Tuning an antibody against a TOBE domain-containing protein

The target is a TOBE domain-containing protein from Actinomycetota, or possibly one domain of it.

Target sequence: MSVEHLGIGEVAQALGVSIDTLRRWERNGRLTFERQGNRRVLRVDELRRLLDDGRPRHVSSAPNHWAGTVVAVHVDGLMAQVELACGDVRVTALMTRDSAEELHLRPGRSATAVVSAAHVTVEVDAPAVAP

The binder is an antibody variable fragment, starting as: VH: DVQLQESGPSLVKPSQTLSLTCSVTGDSDDEDVWSWIRKFPGNRLEYMGYVYDGEYTSYNPSLKSRISITRDTSKNQYYLDLNSVTTEDTATYYCANLDKDYWGQGTLVTVSA VL: DIVLTQSPATLSVTPGNSVSLSCRASQSVFNELHWYQQKSHESPRLLIKAASELMSGIPSRFSGSGSGTDFTLSINSVETEDFGMYFCQQDFGPHYTFGGGTKLEIK

Predicted structure:
Amino acid sequence: MSVEHLGIGEVAQALGVSIDTLRRWERNGRLTFERQGNRRVLRVDELRRLLDDGRPRHVSSAPNHWAGTVVAVHVDGLMAQVELACGDVRVTALMTRDSAEELHLRPGRSATAVVSAAHVTVEVDAPAVAP
Amino acid sequence: DVQLQESGPSLVKPSQTLSLTCSVTGDSDDEDVWSWIRKFPGNRLEYMGYVYDGEYTSYNPSLKSRISITRDTSKNQYYLDLNSVTTEDTATYYCANLDKDYWGQGTLVTVSA
Amino acid sequence: DIVLTQSPATLSVTPGNSVSLSCRASQSVFNELHWYQQKSHESPRLLIKAASELMSGIPSRFSGSGSGTDFTLSINSVETEDFGMYFCQQDFGPHYTFGGGTKLEIK
């Protein structure tokens, strides 16, 4: 397993806290950043430990779990389209009608969208100025 | 001793960009959070955003489409740009390092035709 | 964003009496809640850091308490120089926020 590091800014974004919070946590001994030059960096496995402390555990082979609330269920014949609000994003899932009924999916129900890492596409904005 | 001082126009026309500079003097930490805060005429404070290490920023979501905060470490300055201003952007603007309680004196910016 | 709700909006007090100002957060900020005083024509001044840590040079009649979502600033035996605006501020979340403020005024 390679030892990868992230900068304090990326760690703050991943944990959903401010950079000042992370700096206070370091001063208080709750975590330790390493140095690469003058940059504070954190091992990815230490970040994973911090992320896991406050999250529910599920048994799943898929790495992407997006907790949300069902906002709509649209049935058309044998199929159901389920929409979830996962934080600020809307997720659409398609399944059989029977599956949606067996899961008791209805508006207001808590549900988690699960996606294989192989099916997640990442895009970035084109730079305004060439590198 | 660290001192912060805001500079820039005191009057800006609607739809233009408000641009302010914060000059930092004294011994300062290269890795620190540099903030902009404003106070409206009704004495309400609004946190606008910060820049850290010249690269990481966080902006108040209500301003995210209009705000940019940048830093020039060679000049020990950081900047606020607020686009498309309206009269509701009239306020006293402060640059600050909140963690260390360093504040500028504040600069009143009026947005008026 | 983490919303900070301060109450009361205005507090009228006779000098010598004691008061308490409330700040409630919409979600836990642990102890990352700070109290500022702002008098007319001045920049804000930090009074209490991390819920309860009194800053150097601040009179001991000021104290802070609370954690999580409920926080209190207390002023024992209010003096005339204490009148002004009081704000709570959190820097736990990725977007720092201020409370709406409490105006402390002479009764």

The site centres on a helix bearing I19, D20, T21, R23, R24 and R27, with R39 and R40 on a nearby strand. Binder residues are prefixed H: (heavy) or L: (light) and numbered sequentially along each chain; unprefixed residues are the target's. All structures and binding effects here are computed, not measured.

1. Problem: L:G93, in the third light loop, grazes G16, V17 and S18. Would G to V at position L:93 give a better predicted binder? Solution: Yes, and it becomes the running best. Valine also only grazes these residues, but L:E32 gains a hydrogen bond to W25. Replacing flexible glycine may steady the loop.

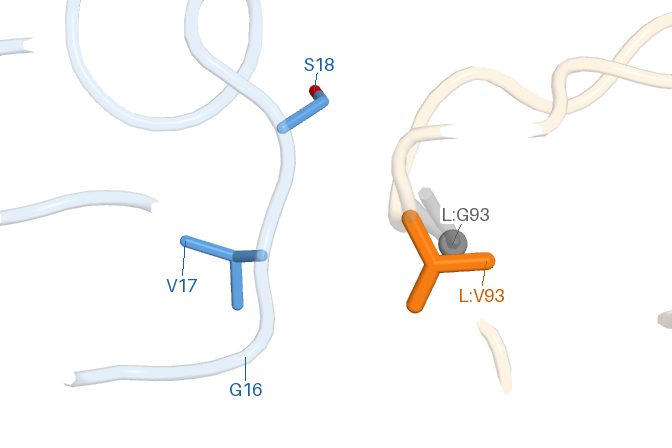
G to V at L:93 beside G16, V17 and S18, with old side chains gray, new ones orange and target residues blue. Throughout, dashed lines are the polar contacts of just the one model drawn; the text follows the consensus of the predictions, so the two can differ.

2. Problem: H:Y56 rests on G9, while L:E32 touches T21, salt-bridges R24 and hydrogen-bonds W25. Should we expect improvement from Y to H at H:56 with E to Y at L:32? Solution: No, expect a steep decline. No reliable pose emerges. Losing the acid beside R24 is a plausible cause, though the changes are not separated.

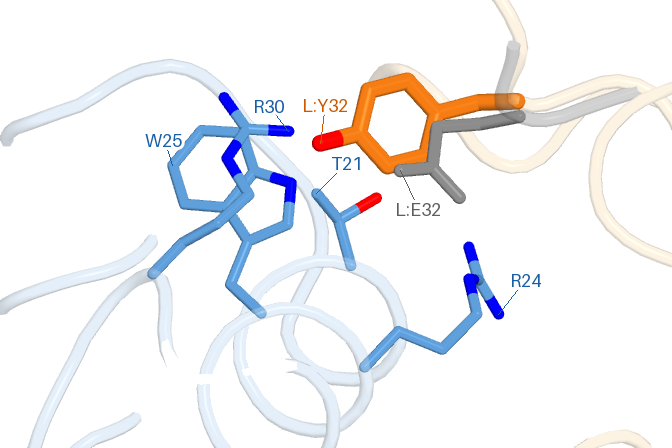
E to Y at L:32, with T21, R24 and W25.

3. Problem: In the first heavy loop, H:D30 hydrogen-bonds N38 and H:D32 salt-bridges R23. Does D to K at H:30 with D to N at H:32 improve on the running best? Solution: No, it is a predicted step backward. Lysine finds no steady partner, asparagine only brushes R23, and H:D29 loses its bridge to R23. A less acidic loop probably suits this arginine-rich surface less well.

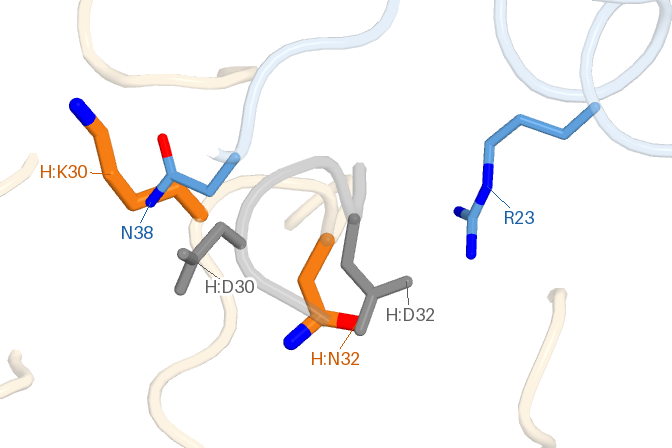
D to K at H:30 and D to N at H:32, with R23 and N38.

4. Problem: H:D53 salt-bridges R39, H:D99 bridges R24 and R27 but sits near acidic D20, and L:F30 has no steady contact. With D to E at H:53, D to F at H:99 and F to I at L:30, is binding stronger or weaker? Solution: Stronger, by prediction, and all three carry forward. H:F99 lies against D20, R23, R24 and R27, while H:E53 grazes R39 and L:I30 grazes W25. The ring may help by covering the arginines without repelling D20, but its share is not isolated.

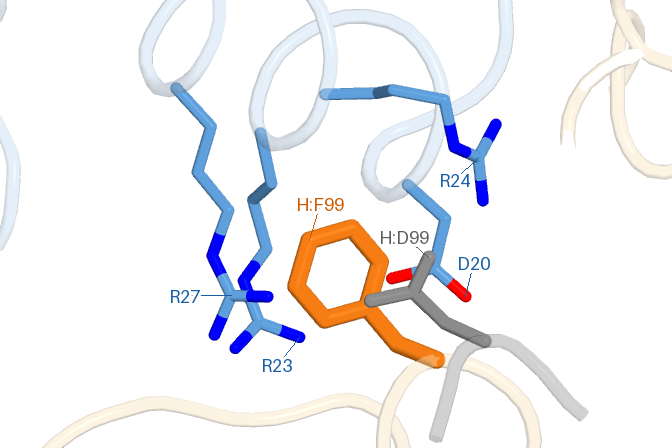
D to F at H:99, among D20, R23, R24 and R27.

5. Problem: H:E55 salt-bridges R39, H:Y56 touches G9 and hydrogen-bonds E10, and L:D91 bridges R24. Will E to G at H:55, Y to F at H:56 and D to S at L:91 keep, gain or lose binding? Solution: They are predicted to lose binding. L:S91 keeps the backbone hydrogen bonds to S18 and T21, but both salt bridges and the E10 bond disappear. The missing acids are a likely cost.

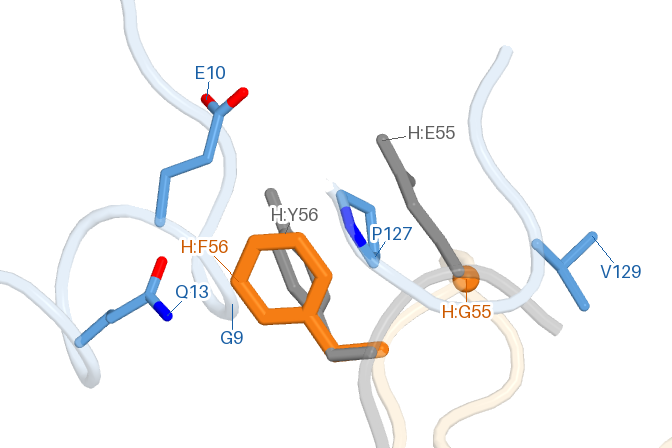
Y to F at H:56 and E to G at H:55, with G9, E10 and Q13.

6. Problem: H:D32 pairs with R23 but lies near the like charge of D20. Would D to W at H:32 give a better binder? Solution: No, a worse one is predicted. Tryptophan leans on R23, but the salt bridge goes and neighbouring H:E31 loses contacts with N38, R39 and R40. Its bulk may displace the loop.

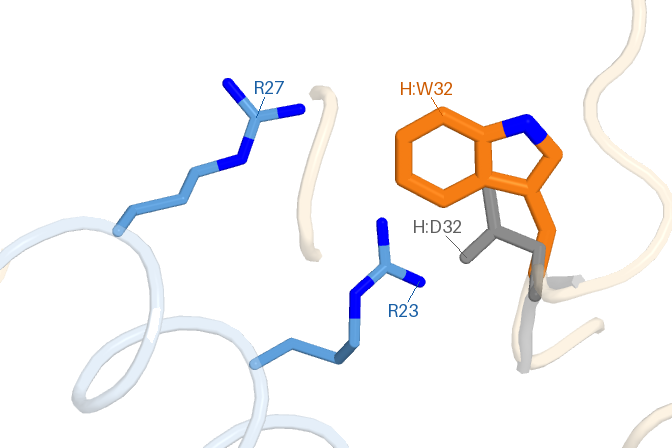
D to W at H:32, with R23 and R27.

7. Problem: H:E31 salt-bridges R40, H:Y50 skims I19, and H:F99 covers the central helix. Should E to Q at H:31, Y to A at H:50 and F to Y at H:99 improve the binder? Solution: No, expect a decline. The pose shifts: glutamine touches R40 without a salt bridge, alanine loses I19, and tyrosine no longer covers R27. Any of these losses could contribute.

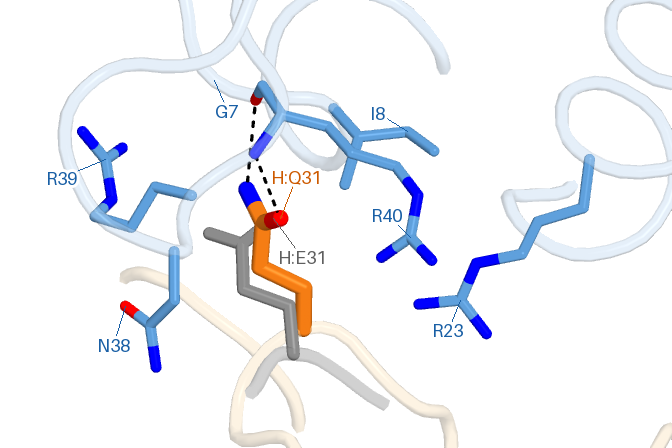
E to Q at H:31, with I8, R39 and R40.

8. Problem: H:D30 now only brushes N38, while H:Y56 touches G9 and hydrogen-bonds E10. Is D to P at H:30 with Y to N at H:56 an improvement? Solution: Yes, a predicted improvement and the new running best. Proline settles against N38, and H:E31 reaches I8. Asparagine makes no steady contact, so the tyrosine seems dispensable; proline may help by stiffening its loop.

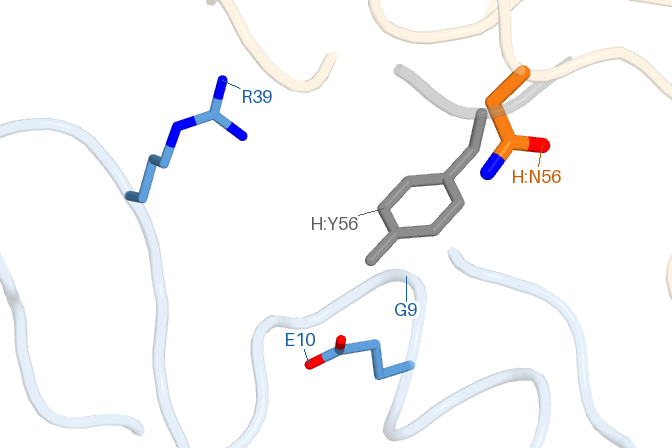
Y to N at H:56, with G9, E10 and R39.

9. Problem: H:P30 rests on N38, H:V33 sits against I19 and D20, and H:E53 now salt-bridges R39. Do P to S at H:30, V to S at H:33 and E to Y at H:53 make binding stronger or weaker? Solution: Weaker, in the prediction. Both serines make only glancing contact, and tyrosine touches R39 without pairing charges. Looser packing and the lost bridge may both matter.

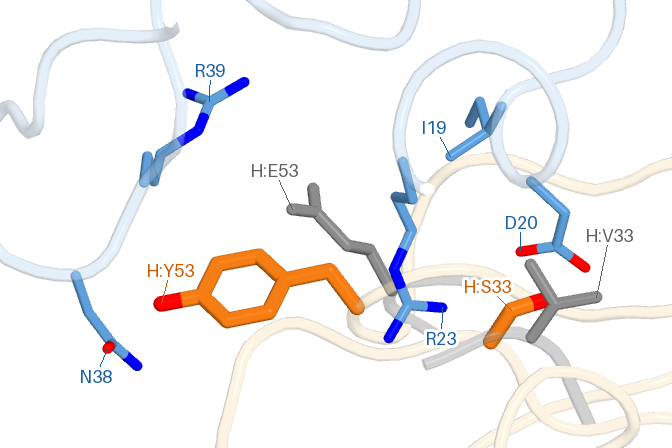
V to S at H:33 and E to Y at H:53, with I19, D20 and R39.

10. Problem: H:Y52 lies on I19, and L:E32 engages T21, R24 and W25. Will Y to S at H:52 with E to Y at L:32 keep, gain or lose binding? Solution: A large loss is predicted, with no dependable pose. Candidate 2 shares the L:32 change and the outcome, casting suspicion on it, though removing the ring from I19 could also hurt.

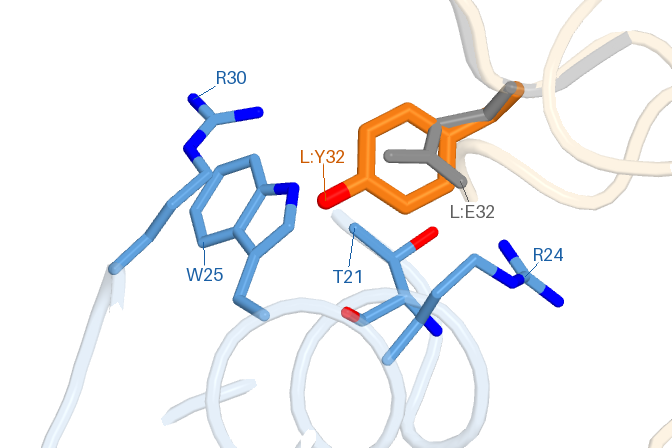
E to Y at L:32, beside T21, R24 and W25.

11. Problem: H:V33 touches I19 and D20, H:F99 covers D20 and the helix arginines, and L:Y96 touches S18 and hydrogen-bonds D20. Would V to W at H:33, F to D at H:99 and Y to R at L:96 give a better binder? Solution: No, a far worse one is predicted, without a trustworthy pose. Earlier designs accommodate H:D99, so crowding by tryptophan or losing L:Y96 may matter more.

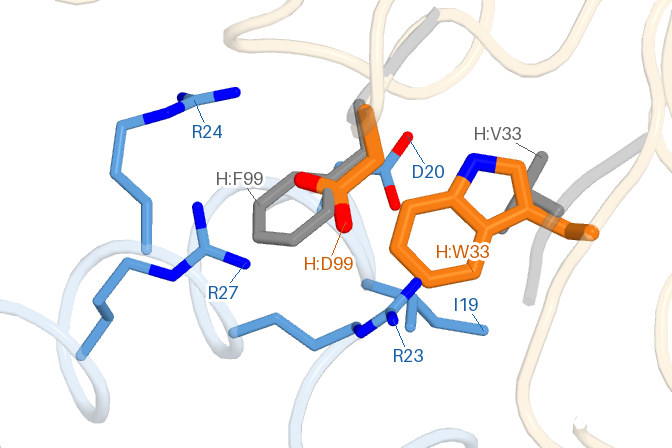
F to D at H:99 and V to W at H:33, with I19, D20 and R24.

12. Problem: H:Y52 contacts I19, and L:N31 grazes R30. Should we expect improvement from Y to F at H:52 with N to S at L:31? Solution: Yes, improvement is expected, and this becomes the running best. Phenylalanine stays on I19, a suitably nonpolar partner, while serine has no steady contact. The contacts do not explain the gain.

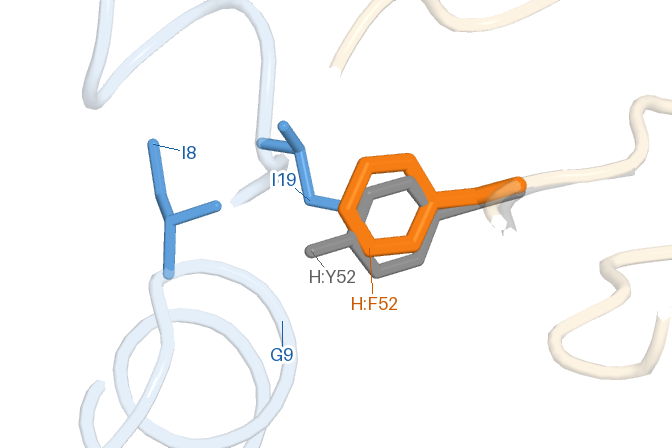
Y to F at H:52, with I8, G9 and I19.

13. Problem: H:D32 still salt-bridges R23. Does D to S at H:32 improve on the running best? Solution: No, it is predicted to be on par, and is not kept. Serine only brushes R23, so this bridge appears dispensable. Set beside tryptophan's result, this suggests size matters more than charge here.

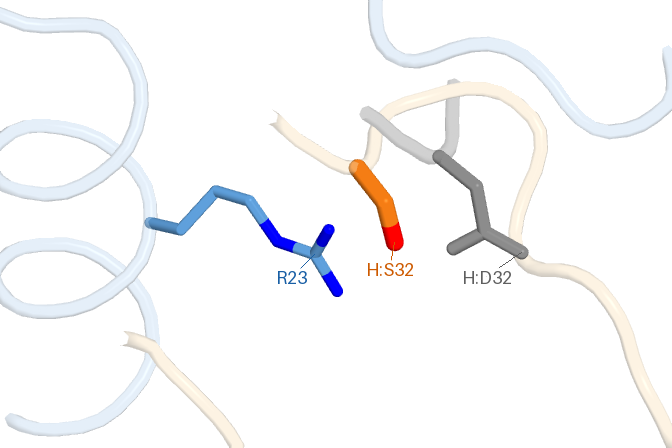
D to S at H:32, beside R23.

14. Problem: H:P30 nestles against N38 and R39. With P to W at H:30, is binding stronger or weaker? Solution: Weaker, as modelled. Tryptophan finds no steady contact, H:D29 loses its bridge to R40, and H:E31 leaves I8. Proline probably holds the loop in a shape that positions these neighbours.

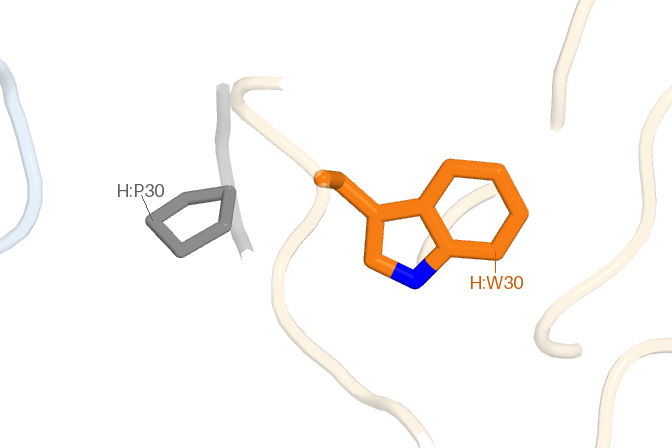
P to W at H:30, with no target residue close enough to draw.

The overall best is candidate 12, which includes the changes from candidates 1, 4 and 8 and is predicted to bind far better than the start.

Final sequence: VH: DVQLQESGPSLVKPSQTLSLTCSVTGDSDPEDVWSWIRKFPGNRLEYMGYVFEGENTSYNPSLKSRISITRDTSKNQYYLDLNSVTTEDTATYYCANLFKDYWGQGTLVTVSA VL: DIVLTQSPATLSVTPGNSVSLSCRASQSVISELHWYQQKSHESPRLLIKAASELMSGIPSRFSGSGSGTDFTLSINSVETEDFGMYFCQQDFVPHYTFGGGTKLEIK

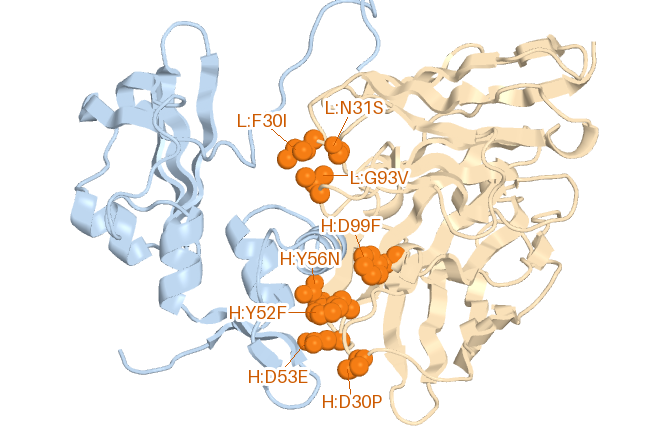
The final complex, with the target pale blue, the binder pale orange and changed side chains as orange spheres.

For this target, the predictions favor acids facing the arginines: L:E32 and L:D91 at R24, H:D29 and H:E31 at R40, and H:E53 at R39. They also favor nonpolar cover for the helix, with H:F99 across D20 and the arginines, and H:V33 and H:F52 on I19. L:Y96 supplies a hydrogen bond to D20, while proline at H:30 and valine at L:93 appear to suit their loops.

Avoid tryptophan at H:30 or H:32, and be wary of tyrosine at L:32 or of removing several acids together. Most changes come in groups, so the individual preferences remain largely inferences.